User: The target is uteroglobin from Mesocricetus auratus: DTCPGFFQVLEFLFMGSESSYEAALKFYNPGSDLQDSGTQLKKLVDTLPQKTRMNIMKLSEIILTSPLCNQDLSV
The starting nanobody, numbered sequentially, is: EVQLVESGGGLVQPGRSLTLSCAASGFTSSTKFTGWYRQAPGKQRELVAAILNGMINYADSVKGRFTISRDNAKNSIYLQMNSLRPEDTALYYCARDSLDSDGYWYLVWGQGTQVTVSS

Computed backbone of the complex, before any changes:
């Protein structure tokens, strides 16, 4: 199963503010090293053009909703 | 104009209870994240309790003592704080996400309500 929280984290990563993304990560209590790494990733993502970020999010949705992904999760 | 207004803080003795309230107004989107944060003097703001897509989690220091809840009909978020300790003394903030017109999520913060736990 795809965790709904994972998709939410991706949405905040590409389509949210740094504070929204950091809040979503903190919800899972990752510890400071992982939180810091996530924040560094967010800063790099925010240097991408808006169209690129929107397209990556669209691509992620296509992959996550693909029948191929659902076959792996199975009946 | 989105707004969050906290209330319910005060001075209480250790072992007592308080209920904090956060009234939301002006929001037009559904929320994915809502939470309570606190900031003690000289410390960084920390997450105390949160609701993310209906899932609830708490900071370890408050588990079993604090309960977050939401009343969507009243656009309000609550924090029930039981068995209060002096180390719970802090300025408490609520936070909630909002979606802007470009489809971008951001956090909105209240001004804070002071909780002081002392003899």
């Amino acid at each position: 199963d795809t965790c709904p929280g994972f998709f939410q984290v991706l949405e905040f990563l590409f389509m949210g503010s740094e504070s929204s993304y950091e809040a979503a990560l903190k919800f899972y209590n990752p510890g400071s090293d992982l939180q810091d790494s996530g924040t560094q990733l967010k800063k790099l993502v925010d240097t991408l053009p808006q169209k690129t970020r929107m397209n990556i999010m669209k691509l992620s949705e296509i992959i996550l909703t693909s029948p191929l992904c659902n076959q792996d999760l199975s009946v | 104009e989105v707004q969050l207004v906290e209330s319910g803080g005060g001075l209480v003795q250790p072992g007592r209870s308080l209920t904090l309230s956060c009234a939301a107004s002006g929001f037009t989107s559904s929320t994915k994240f809502t939470g309570w944060y606190r900031q003690a003097p000289g410390k960084q703001r920390e997450l105390v309790a949160a609701i993310l897509n209906g899932m609830i989690n708490y900071a370890d220091s408050v588990k079993g003592r604090f309960t977050i809840s939401r009343d969507n009909a009243k656009n309000s978020i609550y924090l029930q704080m039981n068995s209060l300790r002096p180390e719970d003394t802090a300025l408490y903030y609520c936070a909630r996400d909002s979606l802007d017109s470009d489809g971008y999520w951001y956090l909105v913060w209240g001004q804070g309500t002071q909780v002081t736990v002392s003899s």

Advisor: All structures and binding effects here are computed, not measured, and may be mistaken.

User: Binder N53 hydrogen-bonds to target Q8. If I drop N53G from the panel, do I miss a better binder?

Advisor: No, predicted binding is about the same, so the starting design remains our template. The glycine's placement is uncertain, but that hydrogen bond seems dispensable.

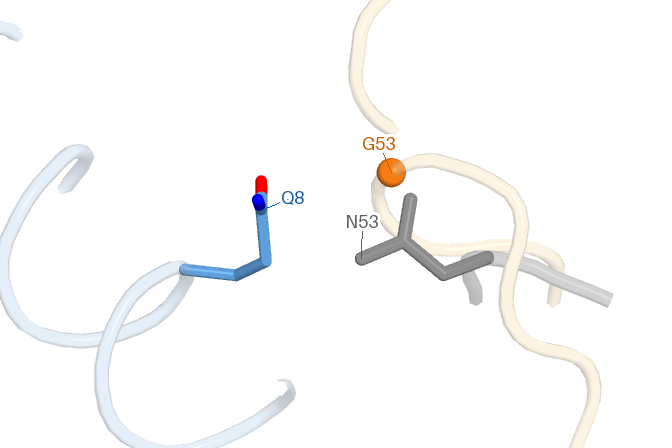
N53G beside target Q8, with the old side chain gray, the new residue orange and the target blue. Only one of the repeated predictions is pictured each time, with dashes for its possible hydrogen bonds; the text goes by what most predictions agree on, which may be fewer bonds.

User: Binder N57 touches target F27 and hydrogen-bonds to its backbone, while binder D97 grazes target F12, and binder Y106 target S17 and S20. Does N57R/D97T/Y106V tighten or loosen the complex?

Advisor: Neither; modelled binding is essentially unchanged, and the template stays. The new contacts are unclear, and the mutations could mask one another.

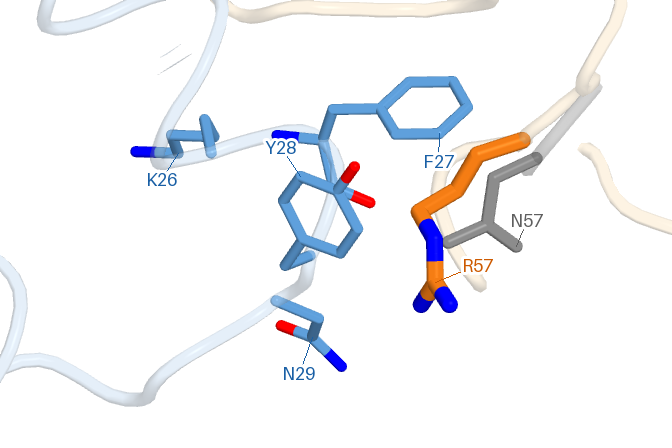
N57R with target K26, F27, Y28 and N29.

User: Binder K32 lies against target Q8 and F12, hydrogen-bonds to Q8 and forms a salt bridge with E11. Is K32Q deleterious?

Advisor: No, it is predicted to be neutral and is not adopted. Glutamine still touches target F12 and hydrogen-bonds to E11, perhaps compensating for the salt bridge. Packing also shifts elsewhere, with binder F33 and L52 reaching target F12.

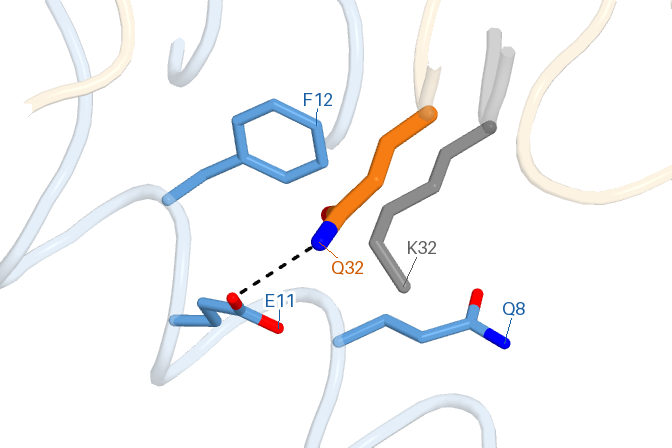
K32Q with target Q8, E11 and F12.

User: Binder L107 rests on target S19, and its backbone hydrogen-bonds to S20. Should L107F go into affinity maturation?

Advisor: Optional; predicted binding seems unaffected, so the template keeps leucine. The ring has no reliable position, though a backbone bond may depend little on the side chain.

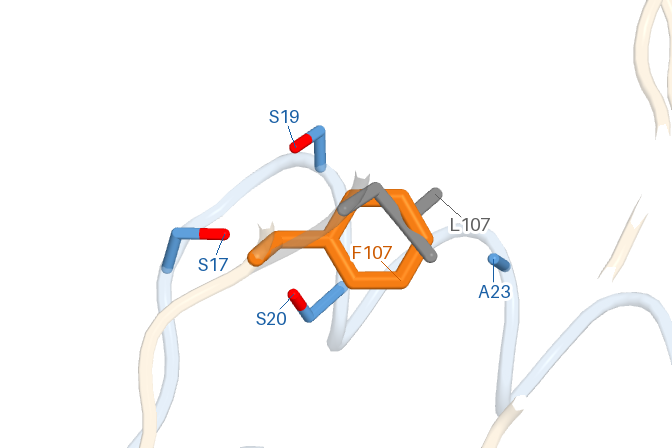
L107F with target S17, S19, S20 and A23.

User: Binder Y104 contacts target M15, G16 and S17, hydrogen-bonding to the G16 backbone. True or false: Y104L binds less well than the template.

Advisor: True, as modelled, so tyrosine stays. Leucine's contacts are uncertain, but it lacks both ring and hydroxyl, and losing a polar group beside this loop may be costly.

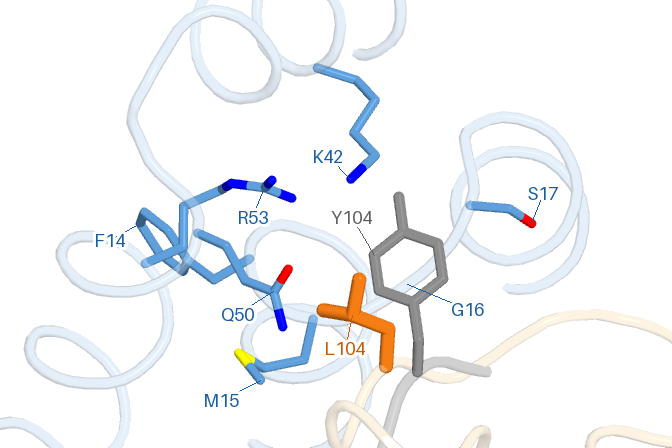
Y104L with target M15, G16, S17 and their neighbours.

User: Binder D102 only brushes target M15 and Q50. I'm tempted to drop D102Y. Would I miss a better binder?

Advisor: No, drop it; predicted binding declines. The tyrosine cannot be placed confidently, and aspartate's faint contacts don't explain the loss.

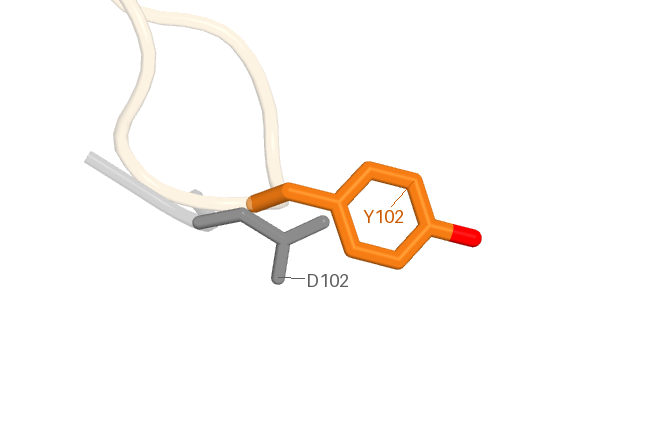
D102Y, with the old binder laid onto the new pose and no target residue close enough to draw.

User: Binder G103 just reaches target M15. Does G103T tighten or loosen the modelled complex?

Advisor: Neither, so the template stands. Where threonine settles is unclear, but this CDR3 position apparently does not require glycine's flexibility.

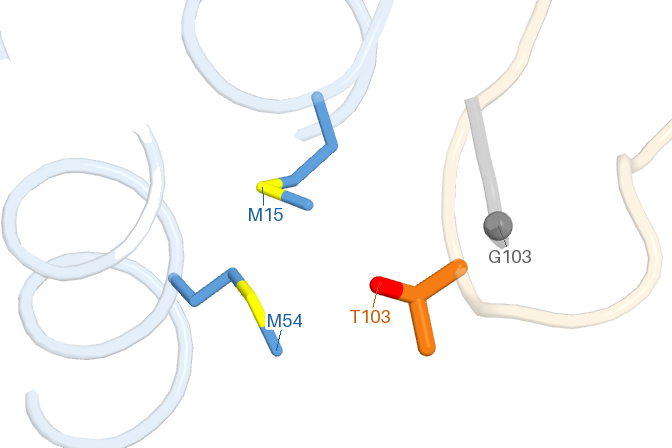
G103T with target M15 and M54.

User: Binder L52, in CDR2, sits against target F27 and Y28. Is L52V deleterious?

Advisor: Yes, it is predicted to be, and leucine stays. No dependable structure shows why, but the shorter valine may fall short of those aromatic rings.

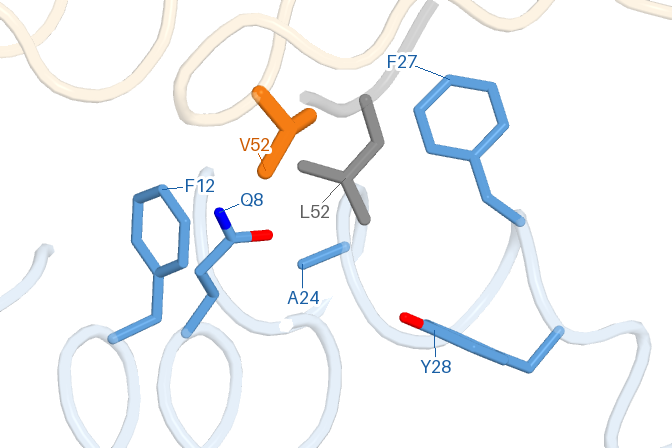
L52V with target Q8, F12, A24, F27 and Y28.

User: Binder D97 barely reaches target F12. Should D97T alone go into affinity maturation?

Advisor: Yes; it boosts predicted binding and joins the template. Threonine packs against target F12, although binder K32 loses its hydrogen bond to target Q8. An uncharged, methyl-bearing side chain probably suits the ring better than a carboxylate. Its companions in the earlier triple mutation may have offset this benefit.

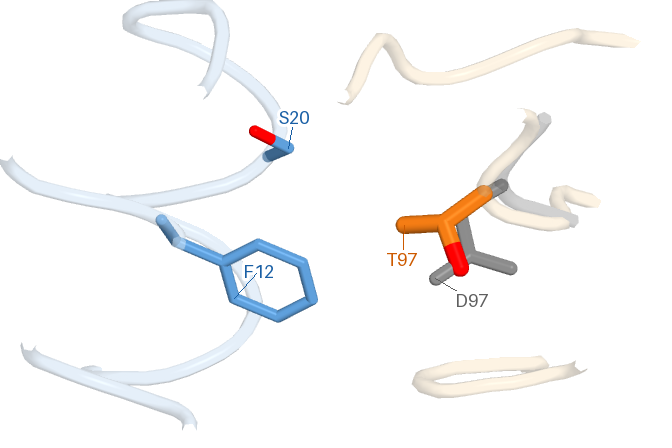
D97T with target F12 and S20.

User: Binder N53 now touches and hydrogen-bonds to target Q8. Binder Y106 grazes target S17 and S20, and binder L107 contacts target S19 and S20. True or false: N53D/Y106P/L107F binds less well than the template.

Advisor: True, predicted binding weakens, and none is kept. The new geometry is uncertain. Proline might distort CDR3, or aspartate's charge might be unwelcome, but this step cannot separate the causes.

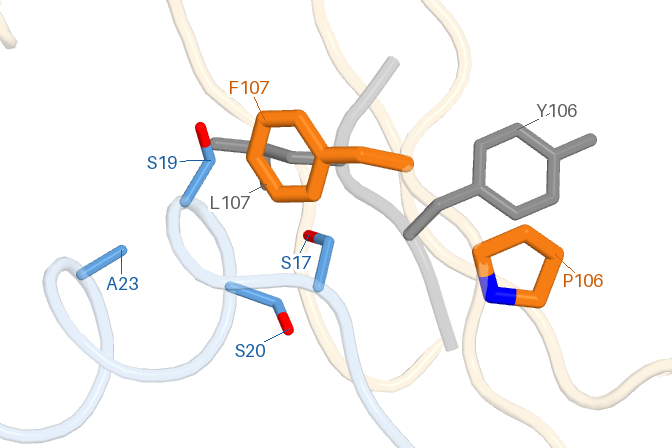
L107F and Y106P with target S17, S19, S20 and A23.

User: Binder K32 contacts target Q8 and F12 and pairs with E11. Binder F33 touches target F12 and A23, while binder Y106 skims target S17 and S20. Would dropping K32R/F33Y/Y106V mean missing a better binder?

Advisor: Yes, keep it; it is predicted to bind better and becomes the template. Arginine retains lysine's contacts and adds a hydrogen bond to target Q8. Binder Y33 packs as before, V106 grazes only target S17, and binder Y104 gains a hydrogen bond to target R53. The added bonds may help, but this step credits no single mutation.

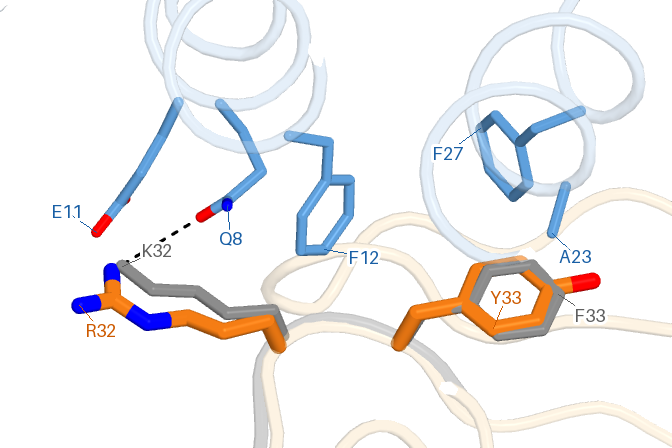
K32R and F33Y with target Q8, E11, F12, A23 and F27.

User: Binder R32 engages target Q8, E11 and F12. Does reverting it alone, R32K, tighten or loosen the complex?

Advisor: It loosens the modelled complex, so arginine stays. Lysine still touches target Q8 and F12 but loses the hydrogen bond and salt bridge. Arginine therefore matters in this template, probably because its broad guanidinium group can reach Q8 and E11 together.

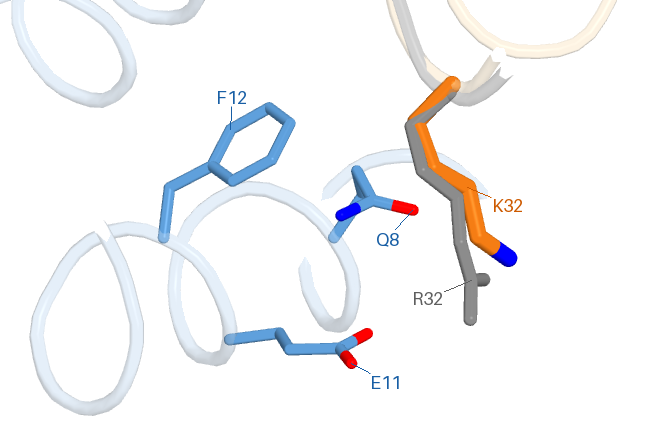
R32K with target Q8, E11 and F12.

User: Binder Y104 now lies against target M15 and R53, hydrogen-bonding to the latter. Is Y104E deleterious?

Advisor: No, it is computed to be neutral; the template keeps tyrosine. Glutamate touches target G16 and hydrogen-bonds to the S17 backbone, while binder M55 picks up target P4. Hydrogen bonding may explain why glutamate is tolerated and leucine is not, though their templates differ.

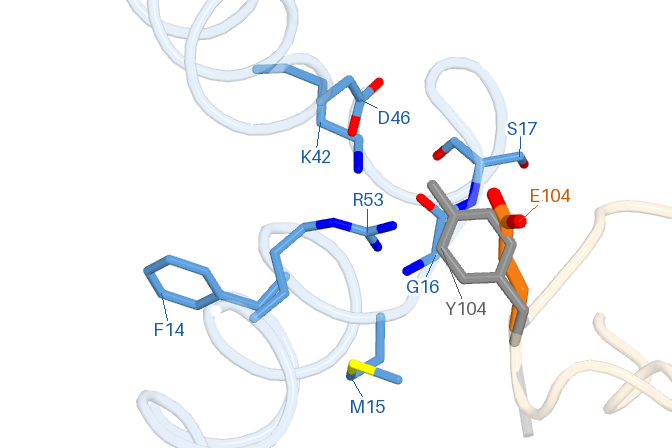
Y104E with target M15, G16, S17, R53 and their neighbours.

User: Binder T34, in CDR1, has no consistent target contact. Should T34E go into affinity maturation?

Advisor: Yes; it seems to boost predicted binding slightly and enters the template. Glutamate makes no steady contact either, so the interface doesn't explain the gain.

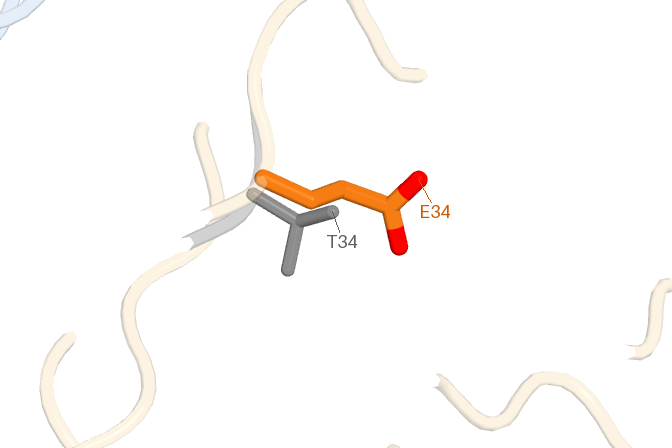
T34E, with no target residue close enough to draw.

User: Binder V106 lightly touches target S17 and S20. True or false: V106T binds less well than the template.

Advisor: False; it is predicted to bind better and is carried forward. Threonine grazes the same serines, and binder W105 loses its backbone hydrogen bond to target S20. A hydroxyl may suit these polar surroundings, but the contacts offer no clear explanation.

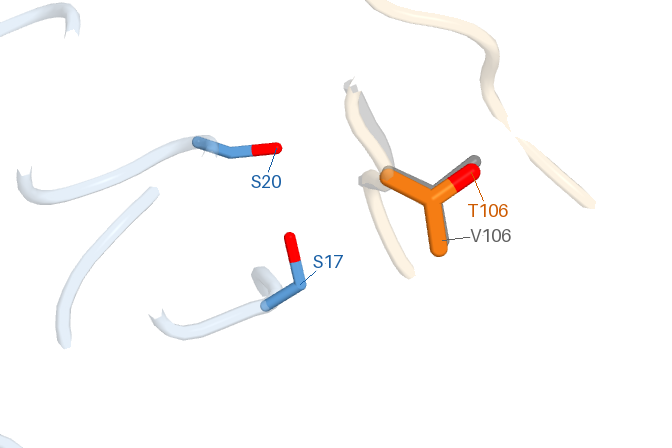
V106T with target S17 and S20.

User: Which design is best overall?

Advisor: The one carrying K32R/F33Y/T34E/D97T/Y106T: EVQLVESGGGLVQPGRSLTLSCAASGFTSSTRYEGWYRQAPGKQRELVAAILNGMINYADSVKGRFTISRDNAKNSIYLQMNSLRPEDTALYYCARTSLDSDGYWTLVWGQGTQVTVSS

Its predicted binding is far better than the starting design's, with moderate confidence in the modelled interface.

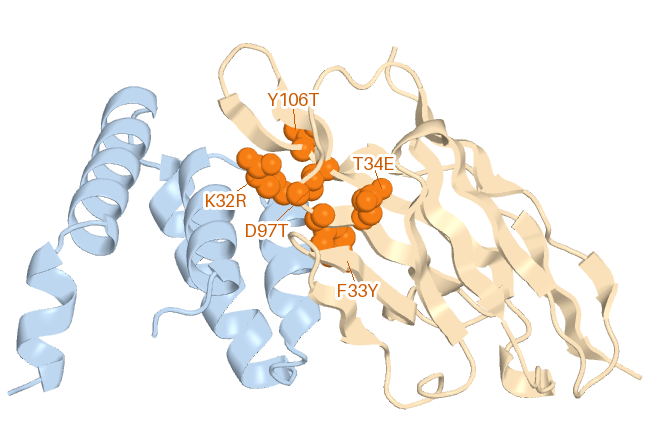
The final complex, with the target pale blue, the binder pale orange and side chains that differ from the start as orange spheres.

User: What does this target want from a binder?

Advisor: The predictions favor nonpolar packing around target F12 and F27, bordered by hydrogen bonds. Binder R32, Y33, T97 and W105 surround target F12, with arginine preferred at 32, where it bonds to target Q8, and uncharged threonine at 97. Binder A50, L52, M55 and N57 cover target F27, with leucine's reach apparently useful at 52.

Along target M15 to S17, they favor a hydrogen-bonding side chain at binder position 104 and threonine over valine at 106. Binder W105 pairs backbones with that stretch and hydrogen-bonds to target E11, so it looks central, though no step tests it.

The mutations to avoid, as modelled, are L52V, Y104L, D102Y, the reversion R32K and the combination N53D/Y106P/L107F.